Biochemist: The target is an SKP1 component POZ domain-containing protein from Rubus argutus, or possibly one domain of it: MSWKRTKVLRLESKDGKVLEADEYCMRAMSEIINDTFKMMGTNNYFSENENNPLVLLVEKVDSKTLAMVIEWCENHSHQQGKCTTPEELKAWDAEFIKGLDRNLTFHLERAAGILQIKELYKHMMKTSIDQLLTSLKEVVPDLPKITYTYEPRPARTDYNYPIRSYIDRINLETN

The starting design is a 65-residue minibinder: MLTDEKKDEMIEELSEEIKELEKKGKLSDQETGLIEYMISIMERTEDDDPFVKNLFAIVEQLLNK

Here is the predicted structure of the unmutated complex.
């Protein structure tokens, strides 16, 4: 049986594309998305329906990056995700990493910081270091063996909350 | 021992040197990108991690070639 989203969440990127994600996966992996729902819970009387869907605008993340974040979260969510065994997840991660150049890795790291997805942030930071060391061997022939502890500093908090919610009212004007 | 303030000062000095060498055509786009990548990682890594010291040494080696 194929995996299916239990409840669809609509996320809009900064370039205006609306992407679909599993609400439970995104809330499990992103502290910011989970907090957004907690804040809206006090105002439930304005909630979505099929004709006026809720959209969460992620103002600082483009659609390509956001799609990759969604896919990562939907595979990594422990209880709701696509991967059910550690071996499946390891194989999926290996393919995900293969598709990353330096630019995508950096954008994913930034998006993980914005959305407070700690596991993705750590994973992208480690990937960035591995990519850097690989590139450095091309220009530093006697590159010393580098040991490092993987405890990146937390990203600085942005004063602006990164998500705005709205109800899409397209169907209201077509009566 | 590397403090936050000393690390920030060293990074700022490197950034200025990189801009001057780039303007003089002495750094390729690849080299500039690698050094900026290393600086970005140093800013996100624990200040007293030996990795940060190794990155500074590598940056200096690249700048003095």
């Amino acid at each position: 049986m194929s995996w299916k989203r239990t409840k669809v969440l609509r996320l809009e990127s900064k370039d205006g594309k609306v992407l679909e994600a599993d609400e439970y996966c995104m809330r499990a992996m992103s502290e910011i998305i989970n907090d957004t729902f907690k804040m809206m819970g006090t105002n439930n009387y304005f909630s979505e329906n099929e004709n006026n869907p809720l959209v969460l605008l992620v103002e600082k993340v483009d659609s390509k990056t956001l799609a990759m974040v969604i896919e990562w979260c939907e595979n990594h969510s422990h209880q709701q995700g696509k991967c059910t065994t550690p071996e499946e997840l390891k194989a999926w991660d290996a393919e995900f990493i293969k598709g990353l150049d330096r630019n995508l890795t950096f954008h994913l790291e930034r998006a993980a910081g914005i959305l407070q997805i700690k596991e993705l942030y750590k994973h992208m930071m480690k990937t960035s270091i591995d990519q850097l060391l690989t590139s450095l061997k091309e220009v530093v022939p006697d590159l010393p063996k580098i040991t490092y502890t993987y405890e990146p500093r937390p990203a600085r908090t942005d004063y602006n909350y990164p998500i705005r919610s709205y109800i899409d009212r397209i169907n209201l004007e077509t009566n | 021992m590397l403090t936050d303030e000393k690390k920030d000062e060293m990074i700022e000095e490197l950034s200025e040197e990189i801009k001057e060498l780039e303007k003089k055509g002495k750094l390729s786009d690849q080299e500039t990108g690698l050094i900026e990548y290393m600086i970005s990682i140093m800013e996100r890594t624990e200040d007293d991690d030996p990795f940060v010291k190794n990155l500074f040494a590598i940056v200096e080696q690249l700048l003095n070639k």

Where does it sit?

Structural biologist: Mainly with its second and third helices against the target's helical surface from R102 to V139 and the loop that follows, through R153. The site mixes nonpolar side chains with charged ones. All structures and outcomes here are computed, not measured. Each mutant is compared with the template, meaning the best design so far.

Biochemist: Take F to N at position 51. In the binder's third helix, F51 rests on the target's I129, I146 and Y148. Does this tighten or loosen the modelled complex?

Structural biologist: It loosens it, and no reliable pose emerges. A small polar amide is probably a poor substitute for a ring covering those nonpolar surfaces.

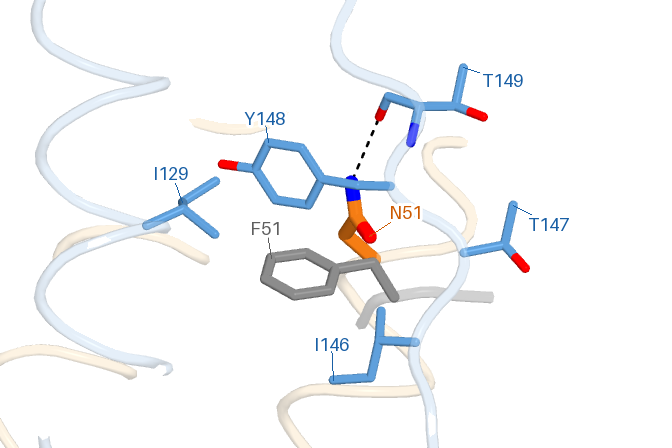
F to N at position 51 near target I129, I146 and Y148, with the old side chain gray, the new one orange and target residues blue. These views use one predicted model apiece and draw its polar contacts as dashes; the description keeps to bonds found in a majority of the models.

Biochemist: Next, R to K at 44 with I to Q at 58. R44, in the second helix, lies on target M125, forms a salt bridge with E109 and shares a backbone hydrogen bond with R153. I58, in the third, contacts L136 and L143. Is predicted binding raised, lowered or preserved?

Structural biologist: Lowered, with no dependable pose. Lysine keeps the charge but lacks arginine's broad hydrogen-bonding tip, and glutamine puts an amide against leucines. Either could be responsible.

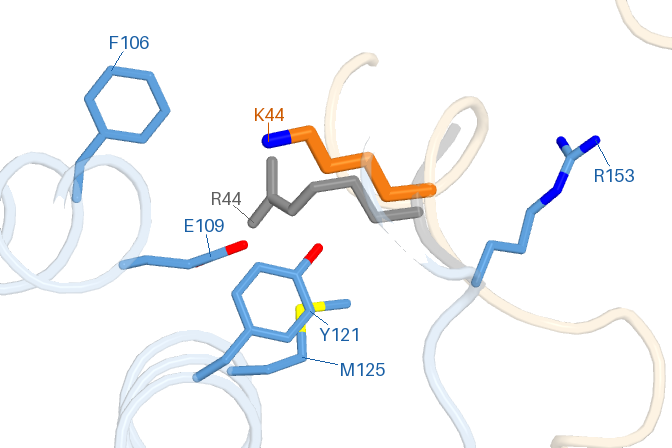
R to K at position 44, laid onto the template's pose, near target E109, M125 and R153.

Biochemist: Q30, in the second helix, only grazes target E138. Would you class Q to F at position 30 as affinity-enhancing, affinity-reducing or neutral?

Structural biologist: Affinity-reducing, in the prediction, and its placement is uncertain. A ring may have little to gain beside a carboxylate, though so faint a contact explains little.

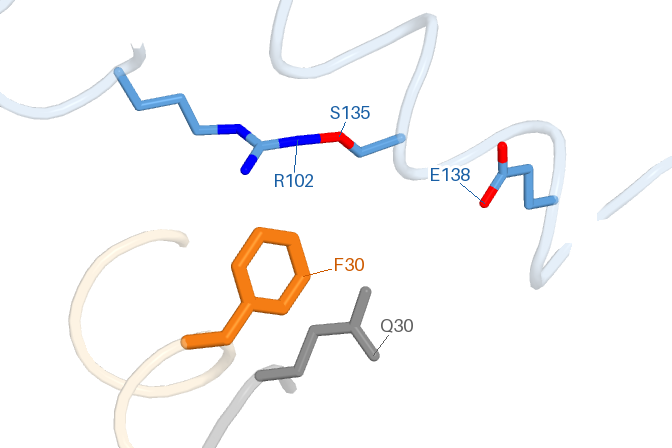
Q to F at position 30, with target R102, S135 and E138.

Biochemist: In the same helix, the backbone of E43 hydrogen-bonds to target R153. Which way, if any, does E to I at position 43 move binding?

Structural biologist: Downward in the model, which finds no convincing pose. Isoleucine has the same backbone groups, so that bond is no explanation. Losing negative charge near an arginine, or branching close to the helix backbone, might matter.

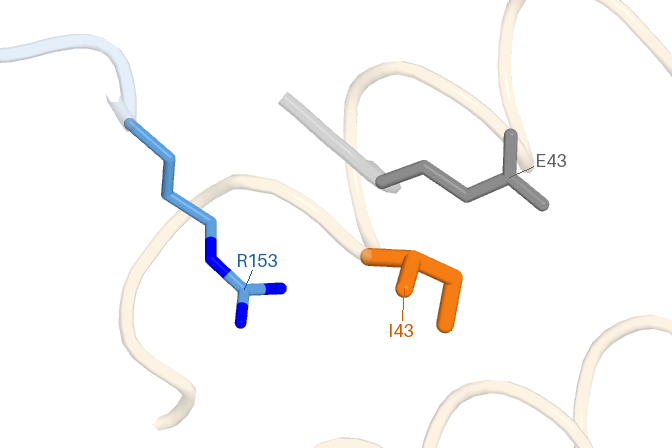
E to I at position 43, laid onto the template's pose, beside target R153.

Biochemist: Now M to Q at 38 with R to L at 44. M38, also in the second helix, lies against target L132 and L136, and R44 pairs with E109. Is the effect on affinity positive, negative or null?

Structural biologist: Negative, as computed, without a trustworthy pose. Leucine cannot form the salt bridge, and glutamine brings polarity to a greasy patch. Their shares can't be separated.

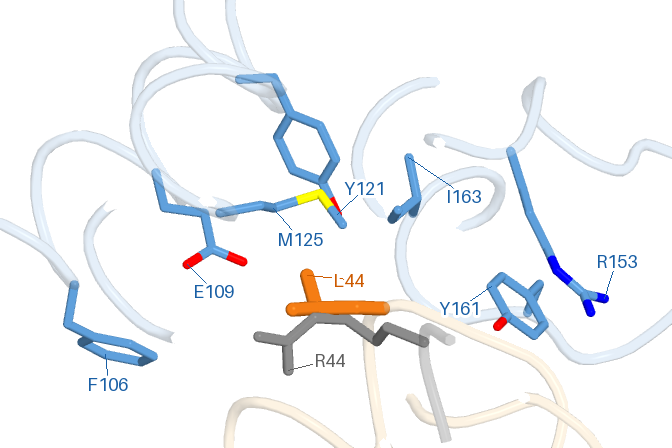
R to L at position 44, with target residues including F106, E109 and M125.

Biochemist: Suppose M to Q at 38, facing those same leucines, comes with D to F at 49. D49, in the third helix, just brushes target T147, Y148 and T149. How does affinity change?

Structural biologist: The prediction is that it falls, again with no settled pose. Both mutants carrying Q38 lose ground, which suggests a need for a nonpolar residue there, but neither isolates it.

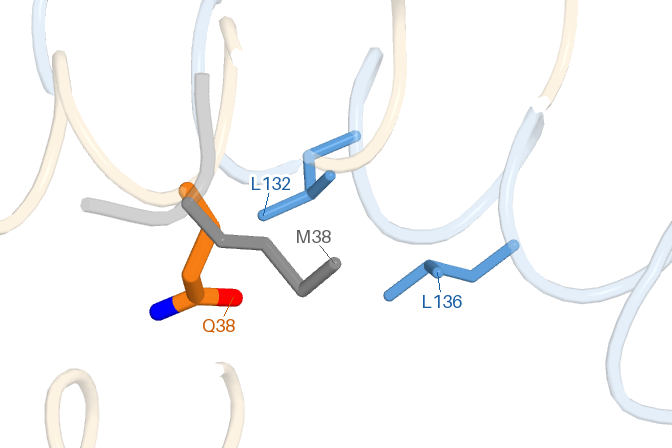
M to Q at position 38, laid onto the template's pose, by target L132 and L136.

Biochemist: What about I to Y at 41 with F to I at 51? I41, in the second helix, nestles among target M125, S128, I129 and L132, while F51 covers I129, I146 and Y148. Tighter or looser?

Structural biologist: Looser in the model, and the binder can't be placed with confidence. Tyrosine may crowd a spot that fits isoleucine, while isoleucine may underfill the ring's place.

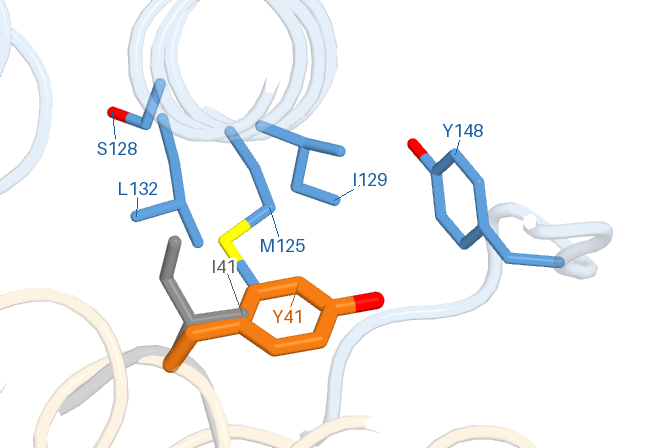
I to Y at position 41, laid onto the template's pose, among target M125, S128, I129 and L132.

Biochemist: Consider D to M at 49 with Q to R at 61, both in the third helix. D49 skims target T147 through T149, and Q61 hardly reaches V140. Do they raise, lower or preserve binding?

Structural biologist: They raise predicted binding, and both enter the template. R61 forms a salt bridge with target D142, while M49 has no lasting contact. Binder E46 now pairs with R153, and D48 hydrogen-bonds to the backbone of T149, while D4, K7 and E43 lose their contacts with R153. The new charge pairs plausibly help, but neither replacement can take sole credit.

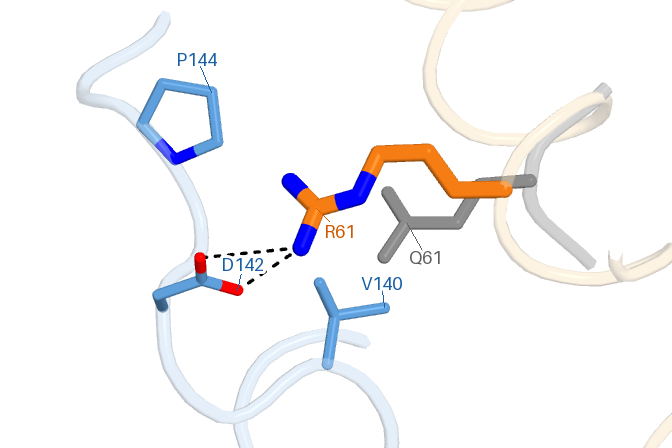
Q to R at position 61, with target V140, D142 and P144.

Biochemist: Y37, in the second helix, leans on target R102, S128 and L132, and hydrogen-bonds to Q131 and the S128 backbone. How would you classify Y to W at position 37?

Structural biologist: As affinity-enhancing in the model, so W37 joins the template. It lies against R102, Q131 and L132, and binder L34 gains contact with S135. Tyrosine's hydrogen bonds disappear, so the broader ring's coverage seems to be worth more.

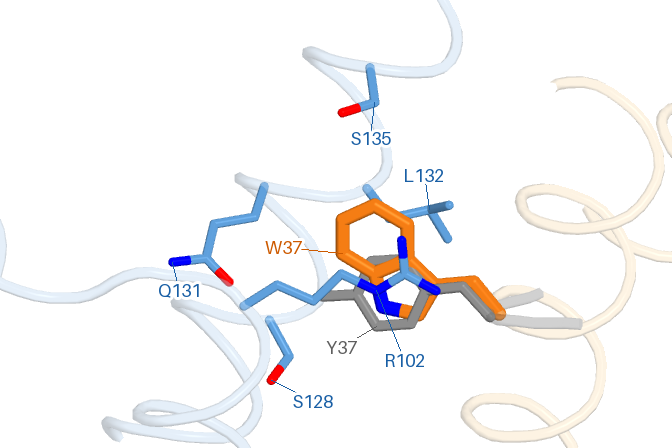
Y to W at position 37, near target R102, Q131 and L132.

Biochemist: Try F to H at 51 with N to H at 54. F51 spans target I129, I146 and Y148, and N54, a helical turn along, touches I146. In what direction does binding move?

Structural biologist: Sharply downward, by prediction. H51 retains only Y148, and H54 still meets I146. Binder R61 picks up P144, but D48 loses its hydrogen bonds to T149. A smaller, more polar ring probably covers the isoleucines poorly, though H54 may contribute.

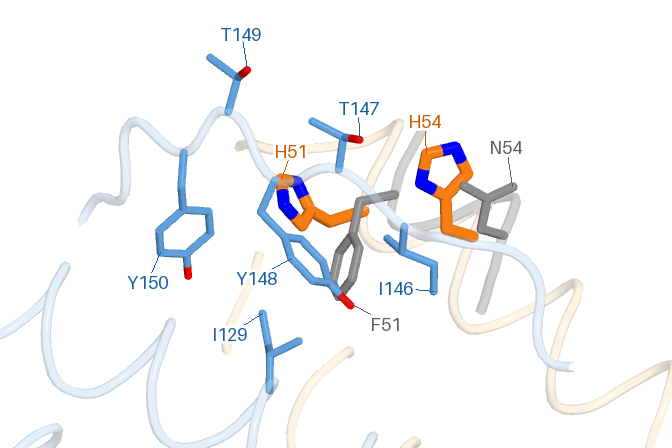
F to H at 51 and N to H at 54, near target I129, I146 and Y148.

Biochemist: From those same contacts, take F to W at 51 with N to Q at 54. Positive, negative or null?

Structural biologist: Negative for predicted affinity. W51 keeps I129 and Y148 but loses I146. Q54 touches I146 and hydrogen-bonds to the T147 backbone, while binder D48 again lets go of T149. The larger pair may fit this target loop less well.

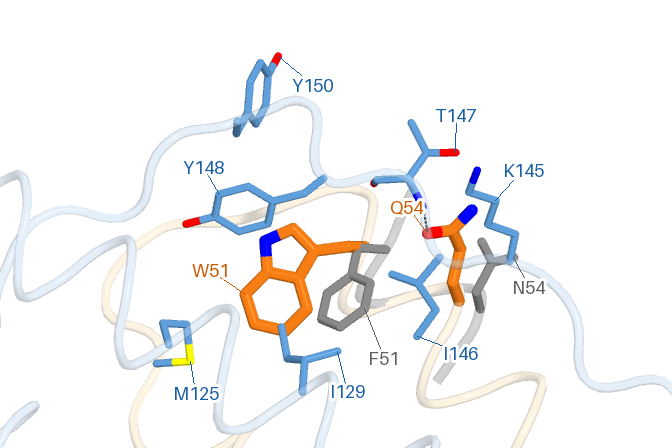
F to W at 51 and N to Q at 54, near target I129, I146, T147 and Y148.

Biochemist: G33, in the second helix, now makes only glancing contact with target R102. How does G to E at position 33 change affinity?

Structural biologist: It probably stays about the same in the model, so the template keeps glycine. E33 forms a salt bridge with R102, and binder D48 loses a hydrogen bond to T149. The charge pair may be too exposed to water to add much.

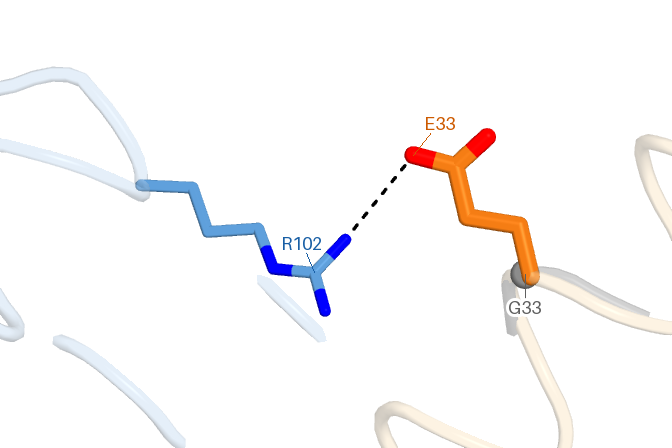
G to E at position 33, beside target R102.

Biochemist: And N to D at position 54 alone, where N54 rests on target I146? Does the complex tighten or loosen?

Structural biologist: Neither; the modelled complex is about as good, and N54 stays. Aspartate still touches I146, although binder D48 drops a hydrogen bond to T149. The similar size and shape probably preserve the fit.

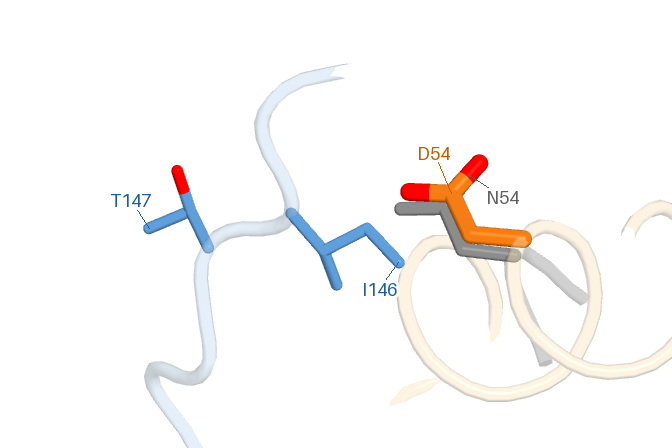
N to D at position 54, with target I146 and T147.

Biochemist: Next is R to H at 44 with L to S at 55. R44 now lies on target F106 and M125 and pairs with E109. L55, in the third helix, scarcely touches L132. Is binding raised, lowered or preserved?

Structural biologist: Greatly lowered in the prediction, with no credible pose. Histidine is shorter and mostly uncharged, so it probably can't maintain the salt bridge. Serine might also weaken the binder's own core.

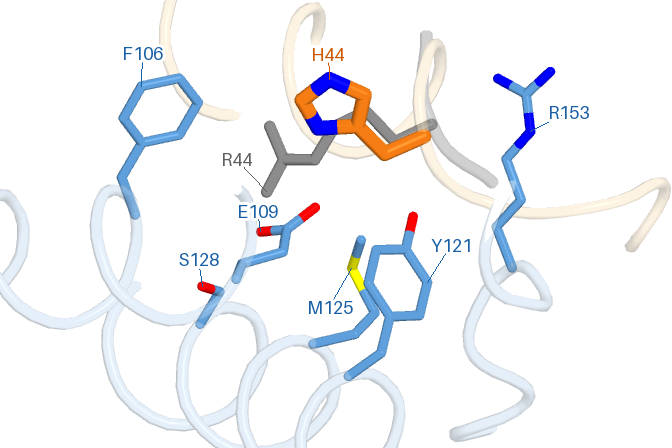
R to H at position 44, near target F106, E109 and M125.

Biochemist: How would you class L to V at 34 with I to M at 58? L34, in the second helix, contacts target S135, L136 and V139, and I58 contacts L136, L143 and I146.

Structural biologist: Strongly affinity-reducing, as modelled. V34 loses S135 and M58 loses L136, each keeping its other partners, and binder D48 loses its hydrogen bonds to T149. Both replacements are nonpolar, so reach and shape appear to matter at one or both positions.

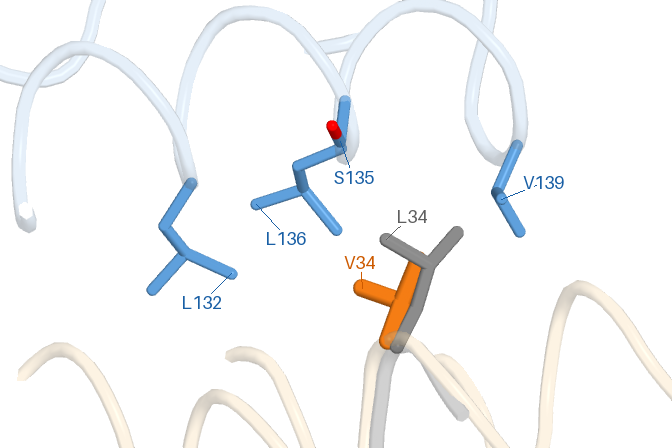
L to V at position 34, near target S135, L136 and V139.

Biochemist: D48, in the loop between the second and third helices, sits against target T149 and hydrogen-bonds to its backbone and side chain. Where does D to E at position 48 move binding?

Structural biologist: Downward, the model says. E48 leaves T149 and rests on Y150. The charge is the same, so the extra methylene probably carries the carboxylate past its partner.

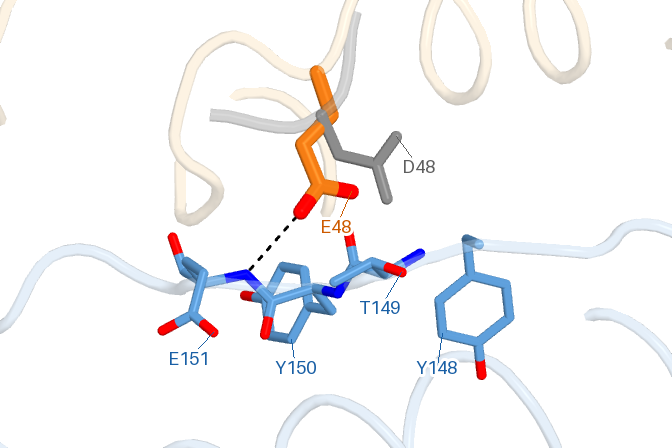
D to E at position 48, near target T149 and Y150.

Biochemist: In that same binder loop, T45 makes slight contact with target M125. Is the effect of T to I at position 45 positive, negative or null?

Structural biologist: Positive for computed affinity, and I45 goes into the template. It settles against I129 and Y148. Binder D48 gains contact with Y148, F51 with T147, and the E46 backbone hydrogen-bonds to R153, while L34 loses S135. Trading a hydroxyl for hydrocarbon likely extends the nonpolar patch beside F51.

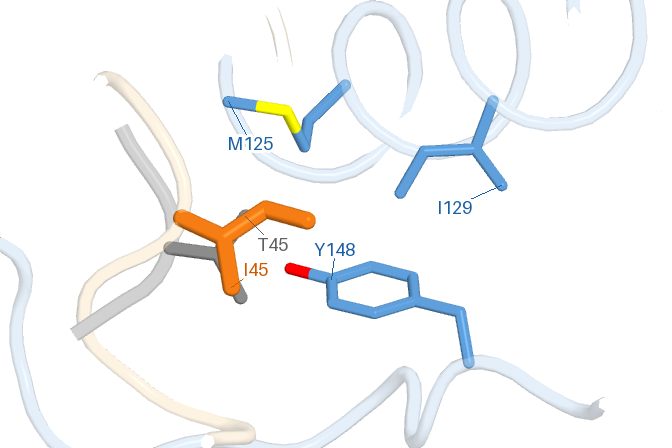
T to I at position 45, with target M125, I129 and Y148.

Biochemist: V59, in the third helix, has no persistent target contact. How does V to T at position 59 change affinity?

Structural biologist: It is predicted to fall steeply. T59 makes no stable contact either, yet the binder adopts a different pose. The contacts don't explain this; perhaps valine supports the binder's own helix packing and a hydroxyl disturbs it.

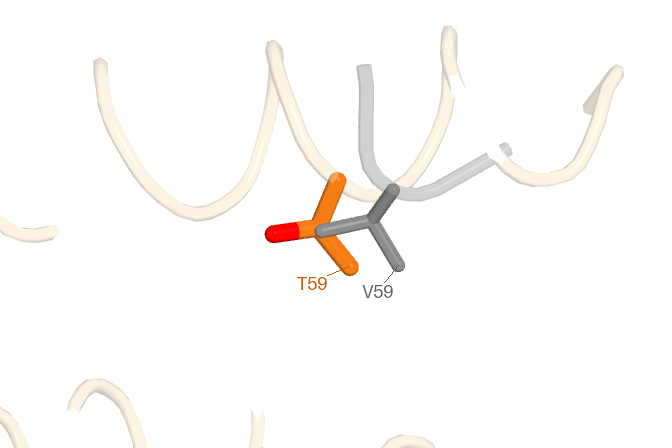
V to T at position 59, with no target residue close enough to draw.

Biochemist: T3, in the binder's opening loop, also has no persistent target contact. Does T to S at position 3 tighten or loosen the complex?

Structural biologist: Neither; the modelled complex fares about the same, and T3 stays. Serine is likewise out of contact, and the lost methyl presumably matters little there.

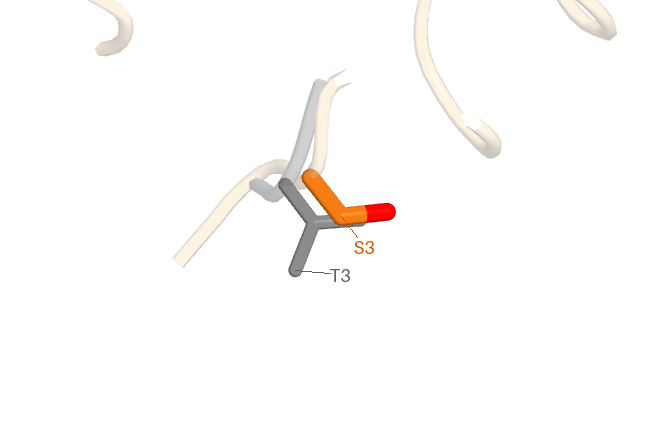
T to S at position 3, with no target residue close enough to draw.

Biochemist: Which design comes out best overall?

Structural biologist: The one carrying Y to W at 37, T to I at 45, D to M at 49 and Q to R at 61. It is predicted to bind far better than the start, with a confidently modelled interface: MLTDEKKDEMIEELSEEIKELEKKGKLSDQETGLIEWMISIMERIEDDMPFVKNLFAIVERLLNK

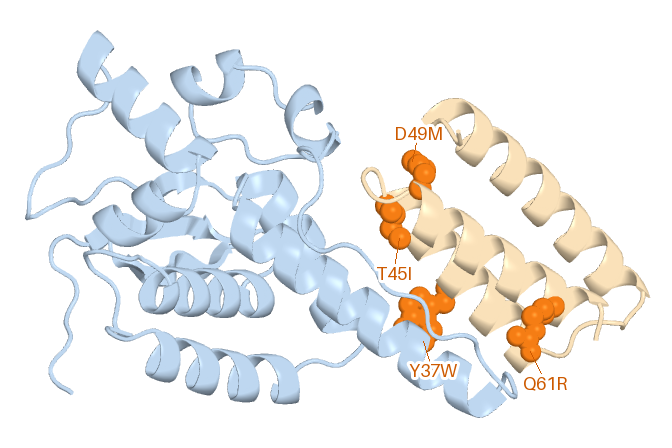
The final complex, with the target pale blue, the binder pale orange and side chains that differ from the start as orange spheres.

Biochemist: So what does this target want from a binder?

Structural biologist: The predictions favor well-fitted nonpolar side chains across the target's I129, L132, L136, V139, L143, I146 and Y148. On the binder, that means L34, M38, I41, I45, F51 and I58, with tryptophan's broad ring at 37, against target R102, Q131 and L132.

Around that patch, they favor arginine at 44 for target E109, a short aspartate at 48 for T149, and the acidic E46 and D47 near R153 and R156. M49 and R61 help as a pair, though R61's salt bridge is not among the final contacts. Position 54 accepts asparagine or aspartate, and an added salt bridge at 33 brings no clear gain.

They argue against polar or reshaped side chains in the nonpolar patch and against replacing R44, though much of that evidence comes from paired replacements. They also disfavor phenylalanine at 30, isoleucine at 43, glutamate at 48 and threonine at 59, even though position 59 lies outside the interface.